# Antibody recognition of a CASTOR ACT domain-containing protein

The target was a CASTOR ACT domain-containing protein from *Intestinibaculum porci*.

Target sequence: MNINLIPDLMSVSTIADPSEVDFSQPYTFLSVSKENMTLICPMDYTPEHTILREDGWKGFKFADTLYTCNAGALSTISSVLDEAGIPIIMTSDVNMDYIFLKEEHFTKALYTLEQNGCKITNEMGDTTA

Starting antibody Fv, numbered sequentially along each chain: VH: EVQLVESGGGLVQPGGSLRLSCAASGFTSGSPYMHWVRQAPGKGLEWVGLIYTRSGRTIYDPKFQDRATISADNSKNTAYLQMNSLRAEDTAVYYCARDWWFRFSYWGQGTLVTVSS VL: DIQMTQSPSSLSASVGDRVTITCRASRDVYGELNWYQQKPGKAPKVLIYYVHFTVEGVPSRFSGSGSGTDYTLTISSLQPEDFATYYCLQSLGGLATFGQGTKVEIK

Computed backbone of the complex, before any changes:
């Protein structure tokens, strides 16, 4: 199973005003509950006014969908990382699943996933010929 | 084909300035980090700093912080290094390098800057 | 500032020898560590990123290991084309530092 690395350094924040979010940027996720509004986005695009802000997150993505809610890629990956004691945040769009974690865990997470059969890939437009 | 080409090197007097260019081709708009790395003759590699071309955010090695400025012109796919108050110890080959997050998969050929009177 | 100490500064070895090069960081860098090869008169090229991952096209004789403050590049069977200078780089938090380099000479 291929895991594509996200090149951006990410931020996880709590915000009050979604009008400050630039939804034209890649890797932007907003979660809204009764209690709070949580934003995951590239660090450089975090709104100026946040209630709480935590920089130093990194992430990766892989092909899986919310509509395949069975023992699939997301279930396998989250179990492997949980057994390794690595805290994560998970989110998805219709085509991809995303996992974000703190920078201090990132290299251990990648190595753990490779040892459990995952392939680490570069998905950006900068390809080797 | 992805290429990086540095230019702007040459002879500079002490106390002067340099402005180097790194022209990129074959990359998509909003490509990740562009780095400047230098190497004095017979010496090791030295990271100068980076620019994240989508936002313009820069990070510098502290020893260059006060006199180096990295910038980019995305319409020209070009990054720049400006350094002021040059000294003889700034004599080096200056490389630009590109890829996501310090992999440096793509390097230019380098441009030589010589600082002497 | 994170300091990187690379050792040895130079070595001479015969074709077929196993070569190891070490980098020590002044603090834990959490595996934010890459290895580069540079041949005379050429730009450097990346060999290994995130301690363990080899770039496509890099021969399998190159491998990396380590954690915390101590990291190692290994060449399992030295070849004539491996005559070069090798550098480690740490990049924790986006602020990077190269090691001083290790020159590998073929006897």
């Amino acid at each position: 199973m291929n895991i594509n690395l996200i090149p951006d350094l990410m931020s996880v924040s709590t915000i009050a005003d979604p009008s400050e979010v630039d939804f034209s940027q890649p890797y932007t996720f907003l979660s809204v509950s009764k209690e709070n509004m949580t934003l995951i986005c590239p660090m450089d695009y975090t709104p100026e006014h946040t209630i709480l802000r935590e920089d130093g997150w990194k992430g990766f993505k892989f092909a899986d969908t919310l509509y395949t809610c069975n023992a699939g890629a997301l279930s396998t990956i989250s179990s492997v990382l949980d057994e390794a004691g690595i805290p994560i945040i998970m989110t998805s769009d219709v085509n991809m699943d995303y996992i974000f974690l703190k920078e201090e865990h990132f290299t251990k997470a990648l190595y753990t996933l490779e040892q459990n059969g995952c392939k680490i890939t570069n998905e950006m437009g900068d390809t080797t010929a | 084909e992805v290429q990086l080409v540095e230019s702007g090197g040459g002879l500079v007097q002490p106390g002067g300035s340099l402005r180097l260019s790194c022209a990129a081709s074959g990359f998509t708009s909003g490509s990740p980090y562009m780095h400047w790395v230098r190497q004095a003759p017979g010496k090791g590699l030295e990271w100068v700093g980076l620019i994240y071309t989508r936002s313009g955010r820069t990070i510098y090695d502290p020893k260059f912080q006060d006199r180096a400025t990295i910038s980019a012109d995305n319409s020209k796919n070009t990054a720049y290094l400006q350094m002021n108050s040059l000294r003889a110890e700034d004599t080096a080959v200056y490389y630009c390098a590109r890829d996501w997050w310090f992999r440096f998969s793509y390097w230019g050929q380098g441009t030589l800057v010589t600082v002497s009177s | 500032d994170i300091q990187m100490t690379q050792s040895p500064s130079s070595l001479s070895a015969s074709v077929g020898d196993r070569v190891t090069i070490t980098c020590r960081a002044s603090r834990d860098v959490y595996g934010e560590l890459n290895w580069y090869q540079q041949k005379p008169g050429k730009a450097p090229k990346v060999l290994i990123y995130y301690v363990h991952f080899t770039v496509e096209g890099v021969p399998s004789r190159f491998s990396g290991s380590g954690s915390g403050t101590d990291y190692t590049l290994t060449i399992s069977s030295l070849q004539p084309e491996d005559f070069a200078t090798y550098y480690c780089l740490q990049s924790l938090g986006g602020l990077a530092t190269f090691g001083q380099g290790t020159k590998v000479e073929i006897k």

All structures and effects on binding described here were computed, and none was tested by experiment.

## 1. Heavy S29D

The first candidate placed a negative charge in CDR-H1, where heavy S29 had no steady contact with the target. Predicted binding dropped sharply relative to the starting design, which remained the reference. The candidate could not be placed reliably on the target, leaving no contacts to explain the loss.

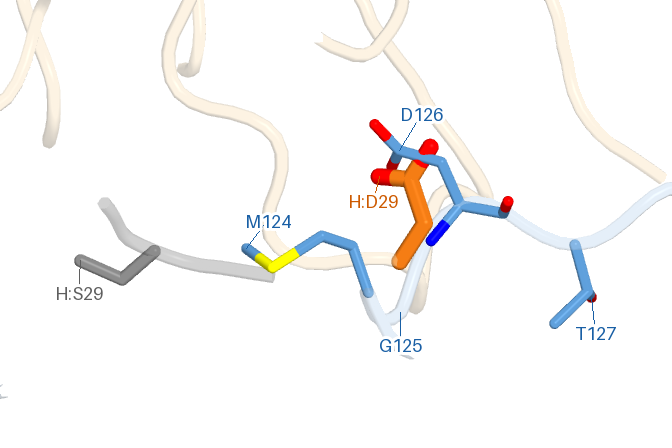
Heavy S29D overlaid on the reference pose with target M124, G125, D126 and T127, showing the old side chain in gray, the new one in orange and target residues in blue. Throughout, dashed lines are the polar contacts of just the one model drawn; a bond that most other predictions lack is treated as absent in the text.

## 2. Light F53K

Light F53, in CDR-L2, lay against target L110, E114 and I120. The lysine variant was judged far worse in predicted binding and was discarded. No dependable binding mode emerged. Although lysine might have paired with target E114, it probably could not replace a ring covering two hydrophobic side chains.

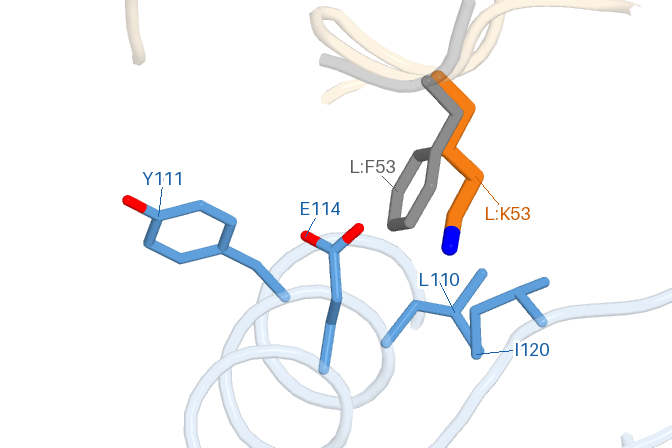
Light F53K overlaid on the reference pose with target L110, Y111, E114 and I120.

## 3. Light G31T

Light G31, in CDR-L1, formed a backbone hydrogen bond with target T107. With threonine in its place, the modeled interaction was severely undermined, and glycine was kept. The antibody's position became uncertain. A backbone lying this close to the target may have left no room for a branched side chain.

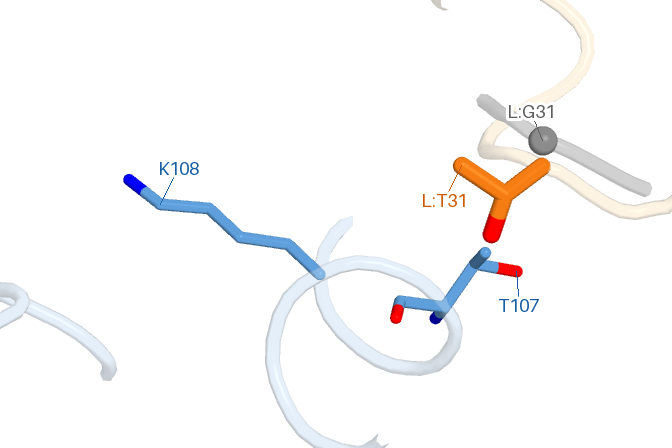
Light G31T overlaid on the reference pose with target T107 and K108.

## 4. Light G31Q

Glutamine, longer and more flexible than threonine, was tried at the same contact with target T107. Predicted binding fell steeply, and the reference stood. Again no reliable complex emerged. Together, the two substitutions suggested that the site needed either glycine's small size or its unusual backbone freedom.

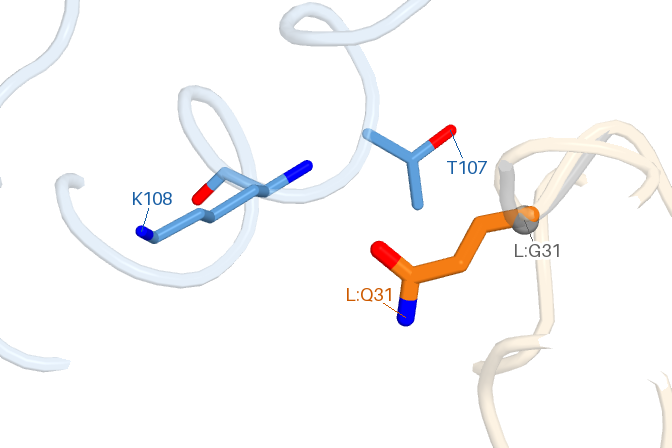
Light G31Q overlaid on the reference pose with target T107 and K108.

## 5. Light H52Y

Light H52, in CDR-L2, rested against target Y111. The tyrosine variant was judged far better in predicted binding and became the reference. Light Y52 retained that contact and also reached target T107, so the larger ring probably covered more of the target helix. Elsewhere, heavy S55 gained packing against target Y45, while heavy W100 lost target N122.

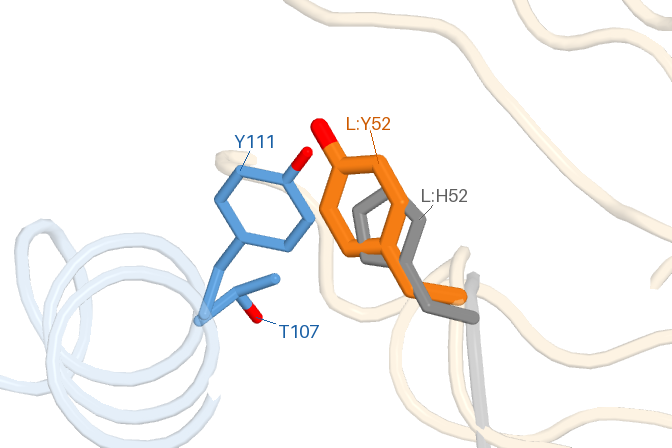
Light H52Y with target T107 and Y111.

## 6. Light Y50W

Light Y50, also in CDR-L2, hydrogen-bonded to target K58 and packed against target F106, T107 and L110. Tryptophan weakened the modeled interaction and was not retained. It preserved the packing and added target L5, but the hydrogen bond disappeared, as did the contact between light Y52 and target T107. The extra surface apparently did not compensate for losing the hydroxyl and disturbing a neighbor.

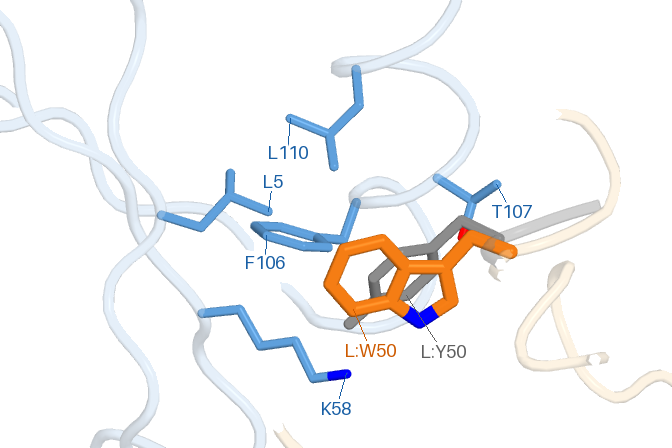
Light Y50W with target L5, K58, F106, T107 and L110.

## 7. Heavy W101K

In the reference, heavy W101 of CDR-H3 lay against target L5 and P7. When lysine was tried, predicted binding dropped sharply, so tryptophan stayed. The model found no convincing placement for the antibody. A slender, charged side chain was probably a poor substitute for a broad ring on this nonpolar patch.

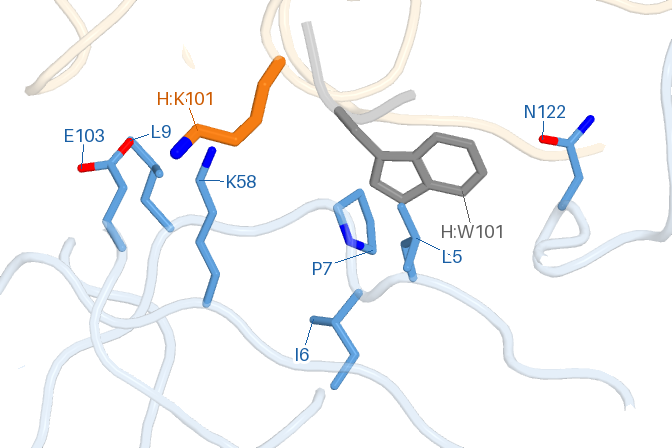
Heavy W101K overlaid on the reference pose with target L5, P7, L9 and K58 among the residues drawn.

## 8. Light S91K

Light S91, in CDR-L3, only grazed target E103. The lysine variant was judged about equivalent in predicted binding, and the reference was unchanged. The new positive charge sat near target K58 and formed no salt bridge with target E103. The contacts did not explain why these neighboring like charges were tolerated.

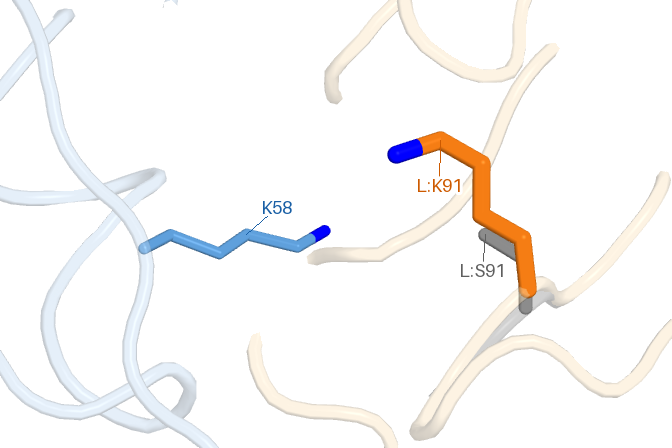
Light S91K with target K58.

## 9. Light Y52R

This mutation replaced the tyrosine that packed against target T107 and Y111. The modeled interaction was greatly weakened, and tyrosine was retained. Arginine still touched target Y111 and formed a salt bridge with target E114. However, target T107 lost its packing with light residues 50 and 52 and its hydrogen bond with light G31. An exposed ion pair was probably worth less than this cluster of contacts.

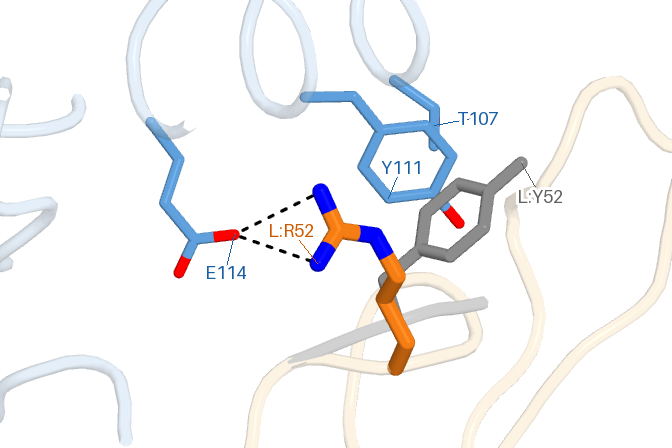
Light Y52R with target T107, Y111 and E114.

## 10. Light G94N

Light G94, in CDR-L3, made only glancing contact with target L9. With asparagine, predicted binding rose, and the candidate became the reference, carrying light H52Y/G94N. The new side chain packed against target L9, plausibly filling space that glycine had left empty. Light Y50 also gained target L5, but heavy R57 lost its salt bridge with target D44, so the benefit may have reflected several adjustments.

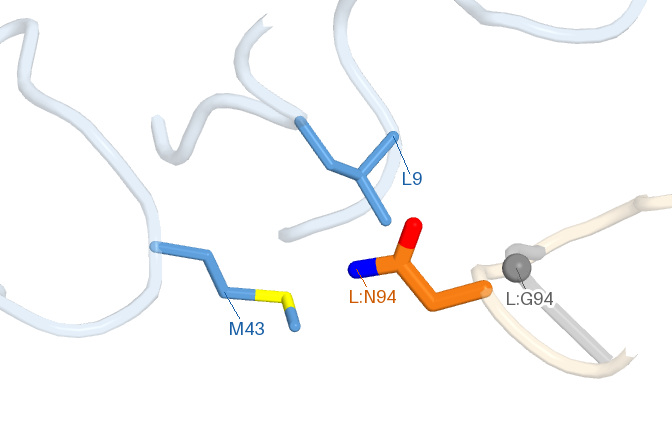
Light G94N with target L9 and M43.

## 11. Light E32N

Light E32, in CDR-L1, formed a salt bridge with target K58 while lying against the like-charged target E103. The asparagine variant was judged far worse in predicted binding and was set aside. It made only a neutral hydrogen bond to target K58 and no longer packed against target E103. The salt bridge apparently mattered more than any relief from repulsion.

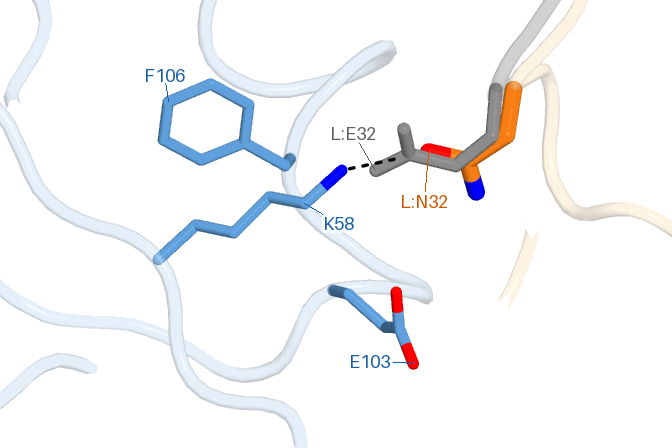
Light E32N with target K58, E103 and F106.

## 12. Light L92F

Light L92, in CDR-L3, packed against target E103. Phenylalanine severely undermined the modeled interaction, and leucine was kept. The ring touched both target E103 and E104, but the antibody shifted, separating heavy W101 from target N122 and light Y50 from target L5. Accommodating the rigid ring probably compromised the fit elsewhere.

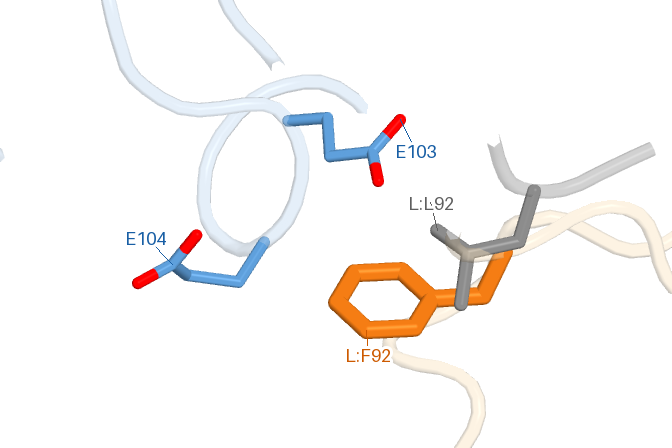
Light L92F with target E103 and E104.

## 13. Heavy R98K

Heavy R98, at the base of CDR-H3, had no persistent target contact. Predicted binding held about steady with lysine, and the reference stood. Lysine likewise made no lasting contact, consistent with a charge-preserving exchange outside the main binding surface.

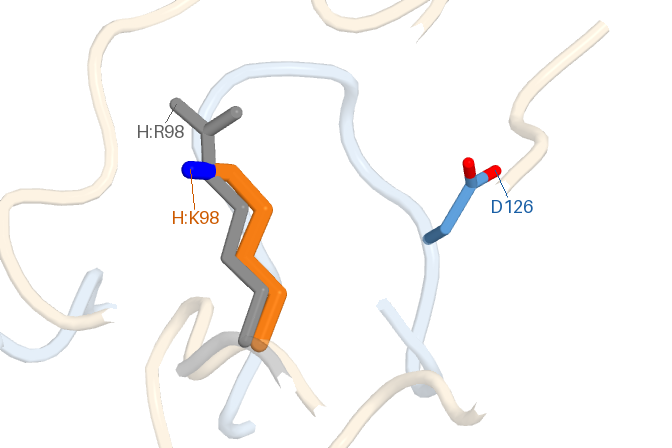
Heavy R98K with target D126.

## 14. Light E32D

This mutation shortened the acidic side chain that paired with target K58 and lay against target E103. The variant was judged roughly equivalent in predicted binding, and glutamate remained. Aspartate gave up the packing against target E103 but preserved the salt bridge. Set beside the similarly sized asparagine, it indicated that charge mattered more than length.

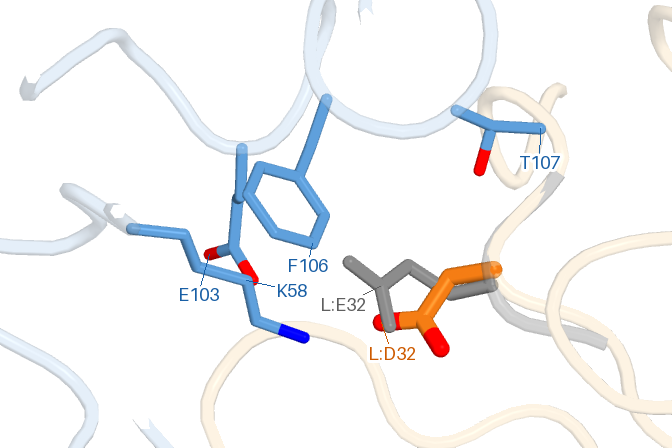
Light E32D with target K58, E103, F106 and T107.

## 15. Light L92H

Histidine replaced the leucine lying against target E103. The modeled interaction was weakened, though less than with phenylalanine, and the reference was retained. Histidine kept the packing and added a hydrogen bond to target E103, but heavy W101 lost target L5 and heavy P32 lost target D8. Both substitutions suggested that a flat ring fitted here less well than leucine.

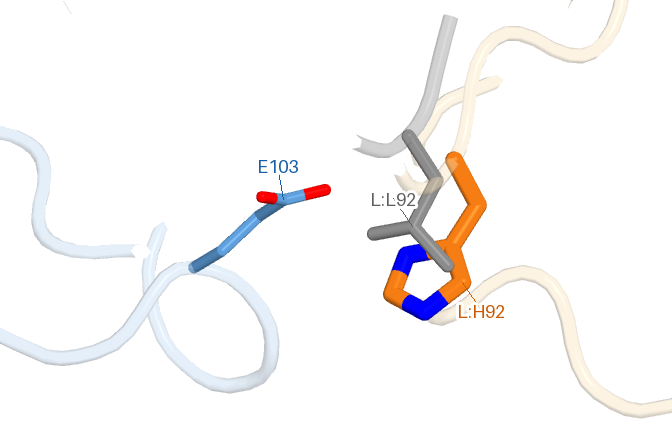
Light L92H with target E103.

## The resulting design

The best design carried light H52Y/G94N. Its interface was modeled with confidence, and its predicted binding was far better than that of the starting antibody.

Final sequences: VH: EVQLVESGGGLVQPGGSLRLSCAASGFTSGSPYMHWVRQAPGKGLEWVGLIYTRSGRTIYDPKFQDRATISADNSKNTAYLQMNSLRAEDTAVYYCARDWWFRFSYWGQGTLVTVSS VL: DIQMTQSPSSLSASVGDRVTITCRASRDVYGELNWYQQKPGKAPKVLIYYVYFTVEGVPSRFSGSGSGTDYTLTISSLQPEDFATYYCLQSLGNLATFGQGTKVEIK

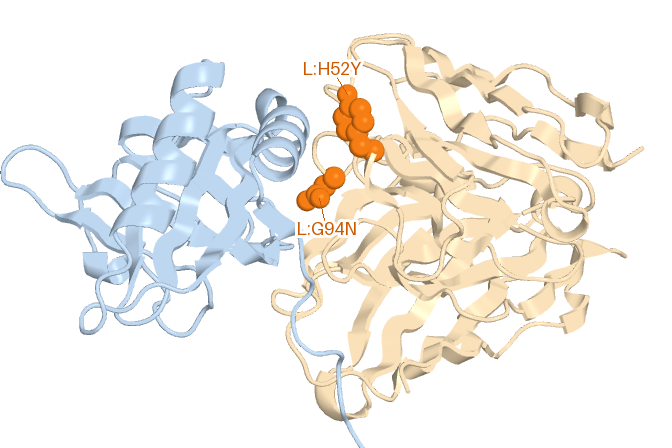
The whole final complex, with the target in pale blue, the antibody in pale orange and the side chains that differ from the start as orange spheres.

## What the predictions favored

The predictions favored aromatic coverage of the target helix bearing T107, L110 and Y111, using tyrosines at light 50 and 52 and phenylalanine at light 53. Beside these, they favored glycine at light 31 against target T107 and an acid of either length at light 32 for target K58. Leucine at light 92 suited target E103, and asparagine at light 94 added packing against target L9.

On the heavy chain, W101 provided a broad ring against target L5 and I120. Heavy Y52, R54, S55 and R57 engaged the target loops bearing D8, D44 and Y45, although their importance was not probed by mutation.

The predictions disfavored replacing the contacting aromatics with positive side chains, neutralizing light 32, enlarging light 31 or 50, placing a ring at light 92 and putting aspartate at heavy 29. A new hydrogen bond or salt bridge did not improve predicted binding when it came at the expense of established packing.